# Fitting a minibinder to a DUF3343 domain

A surface that mixes hydrophobic side chains, positive charges and exposed backbone poses a chemical problem: a binder must cover the greasy parts without burying polar groups that then lack a partner. This site on a DUF3343 domain-containing protein from a Clostridiaceae bacterium has all three, spread over a helix and the neighbouring strands.

Target sequence: MKISSNTSNDSDLQQLFVATFFTHYGAITFCKTLRDMGDPEARMIPAPRSLSVSCGSAVIFSISFNPDTMPNEDTEGVFRIIGDDDYVQIYEN

Starting minibinder, 89 residues: SLSPEEVEELKERARRARERIKEKEPDPVRAAQFMDLARSIEALLELYRDTGDEENLRTIAEILLAHAERLDPENEGTRVLMEMLRRMQ

Computed backbone of the complex, before any changes:
């Protein structure tokens, strides 16, 4: 996509996130919660190799992350995807 | 794919395995791992029932199976996961 406007704001791009967990149960229940909240395309994935994680289950999702309401007790971290295999950590348990 | 009856059968097997963990596993660290496994299998089957997203949930079942085999290849959770994956074909 070509960006031809004079805006410097990257918020116009689709945002994607990955959540990681201490337990497999945490990942599955987080995914279900996100689908109930209106992201029916939230998907379970193998945890990305470039992330150091406690368990191999993760959740990719696209609704805006709210750190006050969305993490469950087993949520280890949440990362914004900024490129191919590029992550910025935005939440840590 | 799994029929509704098969989902409930497998959930019941996982539930029974979960209920016996305390009496069968004296090590609290291993017991917690078996508990996570059994609760995860039950939750995965519920998500499968609710969404029908077989491809996505197969991937997670395979991740859980690898974990279950490392923990105890003869565990009932391992057997439930193998049967789940076999029936999803």
């Amino acid at each position: 996509m070509k960006i031809s406007s004079n805006t410097s704001n990257d918020s116009d791009l689709q945002q994607l996130f990955v959540a990681t967990f201490f337990t497999h149960y945490g990942a599955i229940t987080f995914c279900k919660t996100l689908r109930d909240m209106g992201d029916p395309e939230a998907r379970m994935i193998p945890a990305p190799r470039s992330l150091s994680v406690s368990c191999g289950s993760a959740v990719i999702f696209s609704i805006s992350f709210n750190p006050d309401t969305m993490p469950n007790e087993d949520t280890e971290g949440v990362f914004r995807i900024i490129g191919d295999d590029d992550y910025v950590q935005i939440y840590e348990n | 794919s799994l029929s509704p009856e098969e989902v409930e059968e497998l959930k019941e097997r996982a539930r029974r395995a979960r209920e016996r963990i305390k009496e069968k596993e004296p090590d609290p660290v291993r017991a917690a791992q078996f508990m996570d496994l059994a609760r995860s299998i039950e939750a995965l089957l519920e998500l499968y029932r609710d969404t029908g997203d077989e491809e996505n949930l197969r991937t997670i079942a395979e991740i859980l199976l690898a974990h279950a085999e490392r923990l105890d290849p003869e565990n009932e959770g391992t057997r439930v996961l193998m049967e789940m994956l076999r029936r999803m074909q």

All structures and changes in binding described here were computed from modelled interfaces, and none was measured. Each mutant carried one edit and was compared with the current lead, the best design up to that point.

## His67→Leu

His67, on the binder's third helix, rested against target His24. Replacing it with leucine was predicted to be neutral, and the starting design remained the current lead. Leucine still met His24, while binder Ile63 traded target Pro46 for Met44. The contact apparently did not require an imidazole ring.

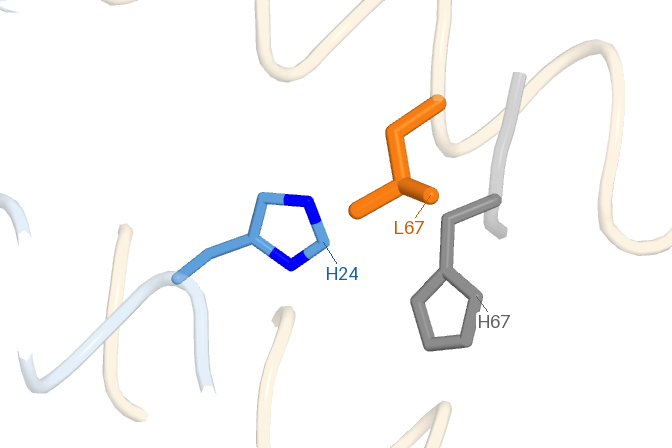
His67→Leu beside target His24, with the old side chain in gray, the new one in orange and the target in blue. Only one of the repeated predictions is pictured each time, with dashes for its possible hydrogen bonds; the description keeps to bonds found in a majority of the models.

## His67→Ala

The same histidine facing target His24 was next cut back to alanine. Predicted binding was improved, and this mutant became the current lead. The methyl group still reached His24, and binder Ile63 picked up target Met44. Since leucine had made no difference, small size probably mattered more than hydrophobicity.

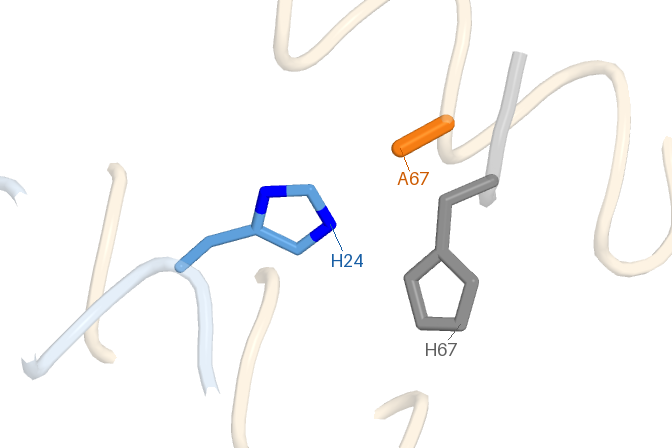
His67→Ala beside target His24.

## Asp36→Asn

Asp36, on the binder's second helix, touched target Thr23 and His24 and hydrogen-bonded to the backbone of His24 and Tyr25. With asparagine there, predicted affinity was lower. The amide only grazed Thr23 and Tyr25, and both hydrogen bonds disappeared. These target residues lie at the start of a helix, where free backbone NH groups commonly attract a carboxylate, so the lost charge was a likely cause.

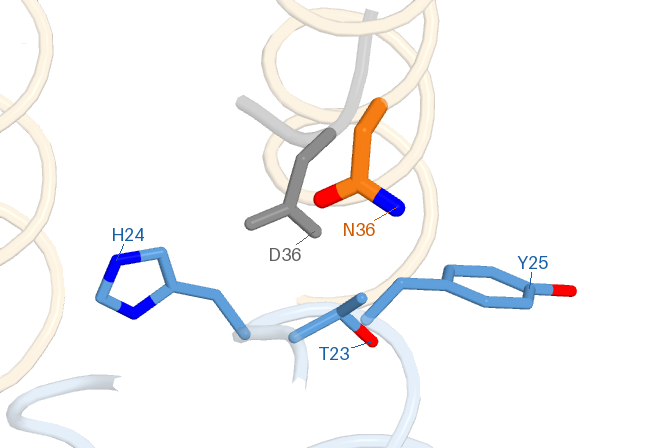
Asp36→Asn with target Thr23, His24 and Tyr25.

## Arg39→Tyr

One turn along the second helix, binder Arg39 lay against target Tyr25. Tyrosine was predicted to be tolerated but brought no gain, so it was not kept. The new ring also leaned on Tyr25, suggesting that it offered a comparable surface.

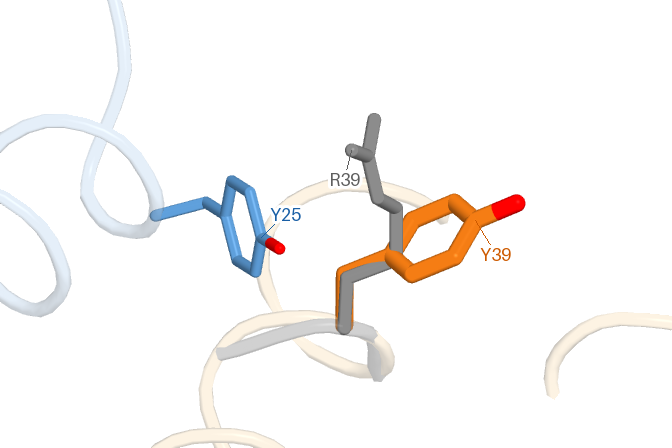
Arg39→Tyr next to target Tyr25.

## Leu47→Val

Binder Leu47, late in the second helix, contacted target Lys32. Shortening it to valine left predicted binding unchanged, and the current lead stood. Valine still touched Lys32, although that lysine's salt bridge to binder Asp50 was lost. The bridge may have contributed little.

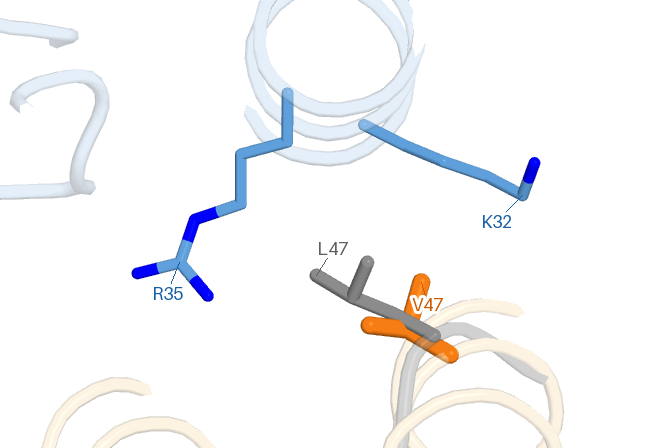
Leu47→Val with target Lys32 and Arg35.

## Leu44→Ile

Leu44, also on the binder's second helix, only brushed target Ile28. The edit to isoleucine was predicted to be neutral and was not carried forward. Isoleucine made fuller contact with Ile28, while binder Asp50 again lost its bridge to target Lys32. Closer packing here seemed to bring no net benefit.

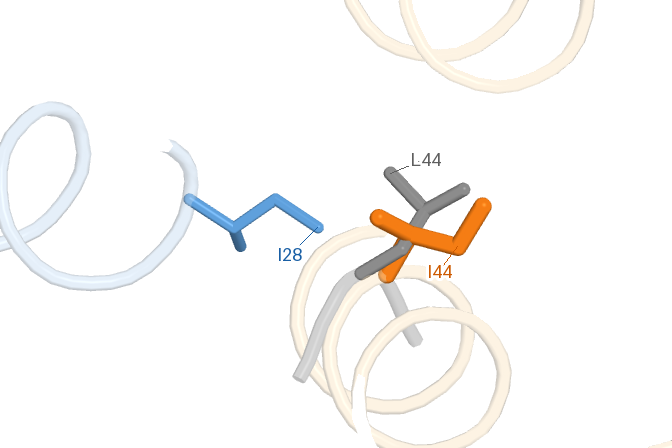
Leu44→Ile near target Ile28.

## Asp36→Tyr

Tyrosine replaced binder Asp36, the hydrogen-bond partner of the target backbone at His24 and Tyr25. This edit was predicted to be severely damaging. The ring settled against Tyr25 but made neither bond, and binder Asp53 lost its salt bridge to target Arg35. Added bulk on top of lost charge could explain why it fared worse than asparagine.

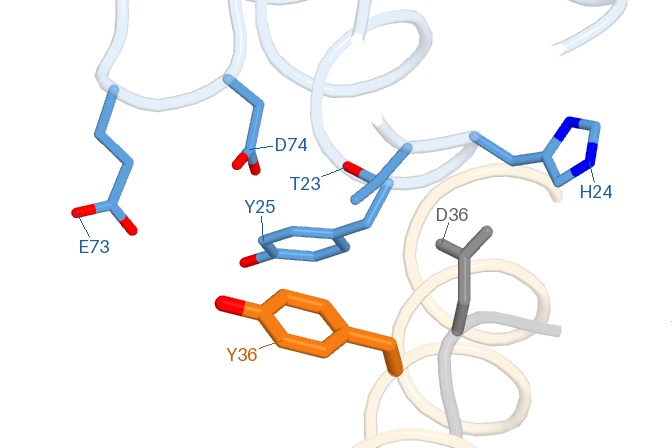
Asp36→Tyr with target Thr23, His24, Tyr25, Glu73 and Asp74.

## Arg39→Lys

Binder Arg39, resting on target Tyr25, was exchanged for lysine. Predicted affinity stayed about level, and arginine was retained. Lysine preserved the contact, as tyrosine had, so this position probably needed reach more than a particular end group.

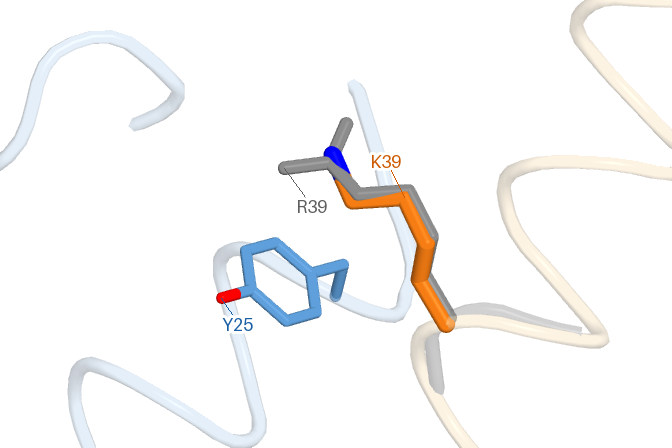
Arg39→Lys next to target Tyr25.

## Asp53→Leu

From the loop between the binder's second and third helices, Asp53 formed a salt bridge with target Arg35. Leucine in its place greatly reduced predicted binding. The mutant could not be placed reliably on the target, so its contacts were unknown. Removing the arginine's charged partner was a plausible cause, though the loop's shape may also have suffered.

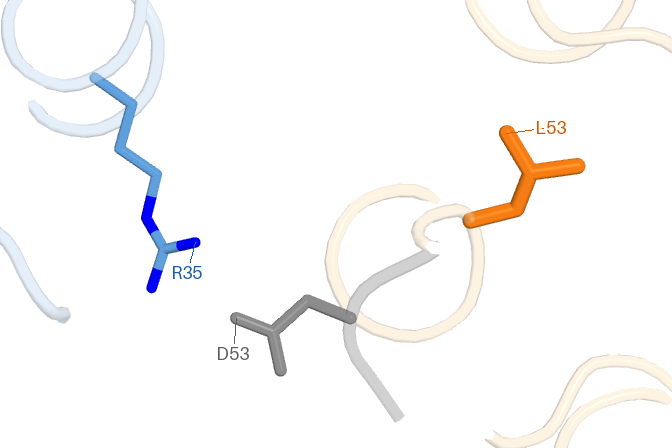
Asp53→Leu laid onto the earlier design's pose, with target Arg35.

## Ser40→His

Ser40, midway along the binder's second helix, hydrogen-bonded to the backbone of target Tyr25. Histidine here was predicted to be strongly deleterious. No dependable bound arrangement emerged. A serine must sit close to a backbone to bond with it, so there was probably too little room for a ring.

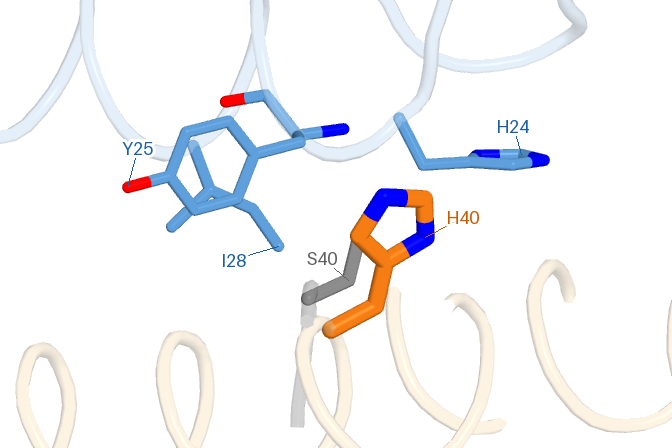
Ser40→His with target His24, Tyr25 and Ile28.

## Phe34→Leu

Phe34, on the binder's second helix, had no consistent contact with the target. When it became leucine, predicted affinity was lower. Leucine made no lasting contact either, and the only difference was a new touch between binder Asn56 and target Arg43. The contacts did not explain the result, though packing within the binder may have changed.

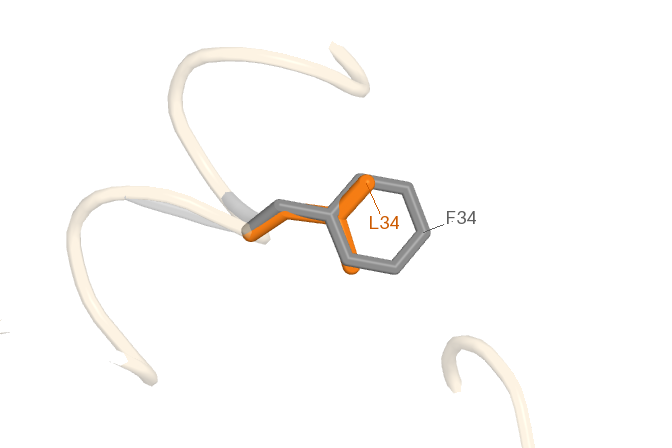
Phe34→Leu, with no target residue close enough to be drawn.

## Asp36→Glu

Binder Asp36, bonded to the backbone at the start of the target helix, was lengthened by one methylene to glutamate. Predicted binding was reduced. Both hydrogen bonds survived, but binder residues 36 and 67 stopped packing against target His24, and binder Ile63 left target Met44 and Ile45. The longer side chain probably kept its bonds at the expense of the surrounding fit.

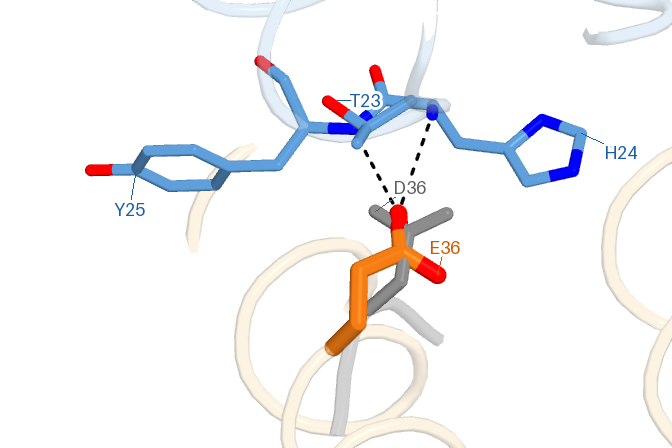
Asp36→Glu with target Thr23, His24 and Tyr25.

## Ser40→Ile

Isoleucine took the place of binder Ser40, which bonded to the backbone of target Tyr25. Predicted affinity was far lower. Isoleucine pressed on His24 and Tyr25 without that bond, the binder shifted, and its Asp36 lost hold of target Thr23 and His24. Together with the histidine result, this suggested a tight space suited to a small polar residue.

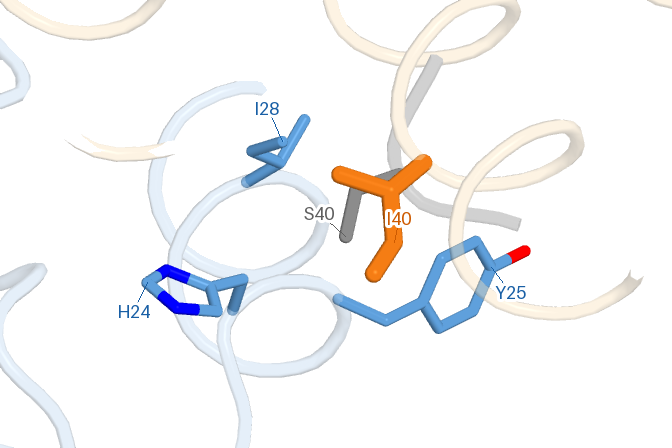
Ser40→Ile with target His24, Tyr25 and Ile28.

## Leu64→Arg

Leu64, on the binder's third helix, sat against target His24. The edit to arginine was predicted to be highly damaging. Arginine still touched His24, but binder Ser40 lost its hydrogen bond, Asp53 its salt bridge and Ile60 its contact with target Ile28. Accommodating a long, charged side chain here apparently unsettled much of the interface.

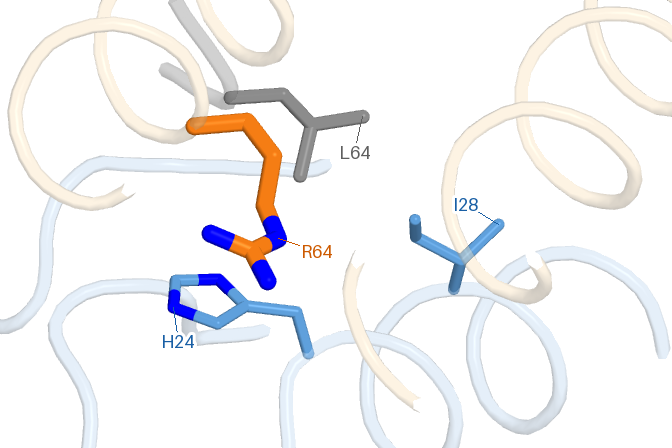
Leu64→Arg with target His24 and Ile28.

## Leu44→Ala

Binder Leu44, in glancing contact with target Ile28, was trimmed to alanine. The edit was predicted to be advantageous, and it joined Ala67 in the current lead. Alanine itself hardly reached Ile28, but binder Leu47 now met target Cys31, and binder Asn56 touched target Arg43 and bonded to the backbone of Met44. Binder Ile63 lost its contact with Met44. Because isoleucine, which matches leucine in size, had been neutral, removing bulk may have let the neighbours settle better.

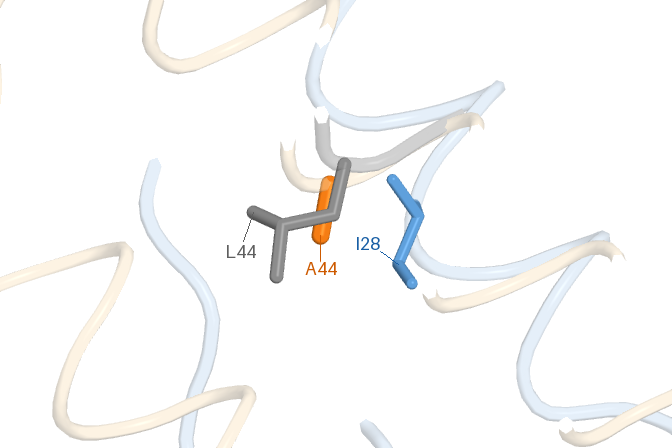
Leu44→Ala near target Ile28.

## Asn56→Tyr

Early in the binder's third helix, Asn56 lay against target Arg43 and Met44 and hydrogen-bonded to the Met44 backbone. Tyrosine at this position was predicted to be deleterious. It reached target Cys31, Arg35, Ala42 and Arg43 and bonded to the Ala42 backbone instead, while binder Leu47 lost Cys31. The wider reach seemingly failed to repay the interactions it displaced.

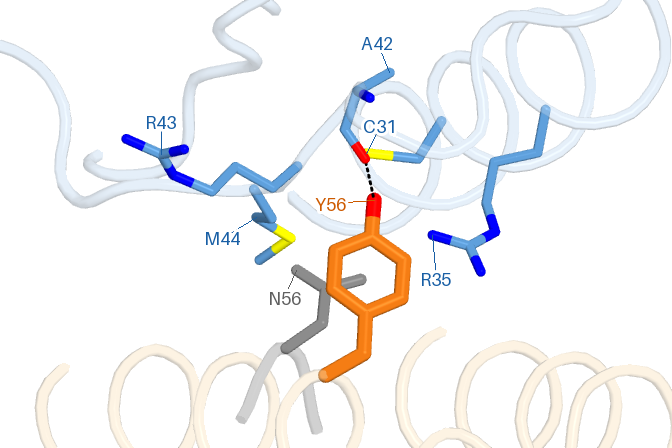
Asn56→Tyr with target Cys31, Arg35, Ala42, Arg43 and Met44.

## Ile60→Trp

Ile60, on the binder's third helix, spanned Ile28 on the target helix and Met44 on the adjacent strand. With tryptophan there, predicted binding was sharply reduced. The indole touched both partners, but binder Leu47 lost target Cys31, and binder Asn56 lost target Arg43 and its backbone hydrogen bond. The large ring probably wedged the surfaces apart.

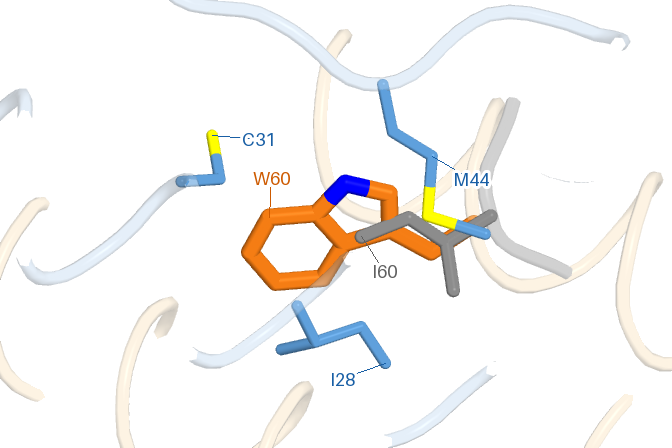
Ile60→Trp with target Ile28, Cys31 and Met44.

## Ile63→Leu

A turn further along, binder Ile63 contacted target Ile45, Pro46 and Ser57. Its isomer leucine was predicted to be neutral, leaving the current lead in place. Leucine kept Pro46 and Ser57 but gave up Ile45, which suggested some latitude in side-chain shape.

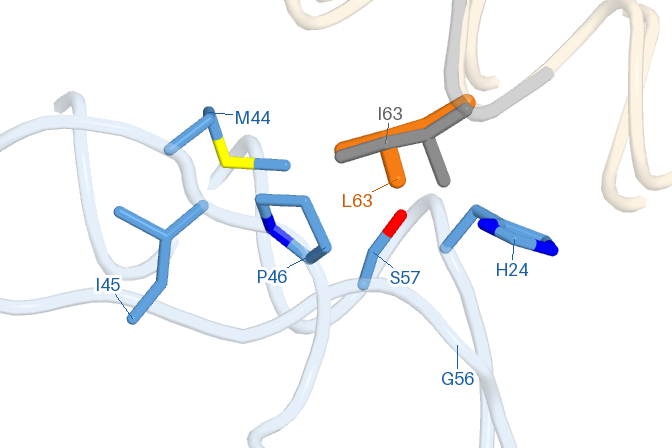
Ile63→Leu with target residues including Ile45, Pro46 and Ser57.

## The resulting design

The best design overall carried His67→Ala and Leu44→Ala. Its predicted affinity was far higher than that of the start, and its interface was modelled with confidence.

Final sequence: SLSPEEVEELKERARRARERIKEKEPDPVRAAQFMDLARSIEAALELYRDTGDEENLRTIAEILLAAAERLDPENEGTRVLMEMLRRMQ

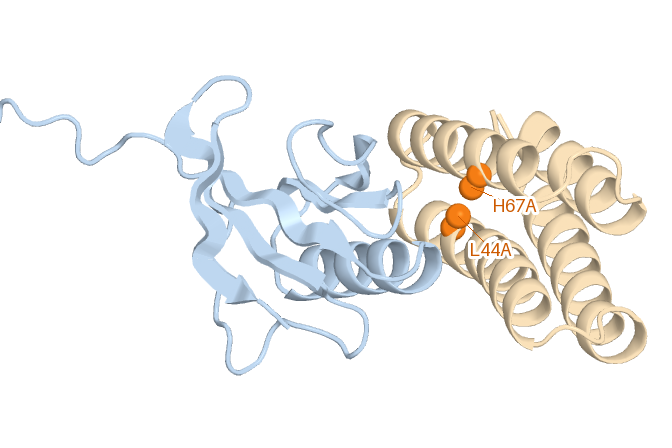
The whole final complex, with the target in pale blue, the binder in pale orange and the side chains from Leu44→Ala and His67→Ala as orange spheres.

## What this target wants from a binder

The predictions favor short polar side chains where the target offers backbone: binder Asp36 and Ser40 at target His24 and Tyr25, and binder Asn56 at target Met44. At position 36, both charge and length appear to matter. They also favor a carboxylate at binder position 53, facing target Arg35.

Around these anchors, medium-sized aliphatic residues supply much of the modelled packing: binder Ile60 across target Ile28 and Met44, binder Leu64 against target His24, and isoleucine or leucine at binder position 63 over target Pro46. Elsewhere on the binder, position 39 accepts arginine, lysine or tyrosine, and position 47 accepts leucine or valine. Alanine is preferred at 44 and 67, and phenylalanine over leucine at 34, despite its lack of a steady target contact.

The predictions argue against removing either anchoring aspartate, adding bulk at binder positions 36, 40, 56 or 60, or placing arginine at 64. They favor a compact binding face that lets the polar anchors and the hydrophobic contacts form together.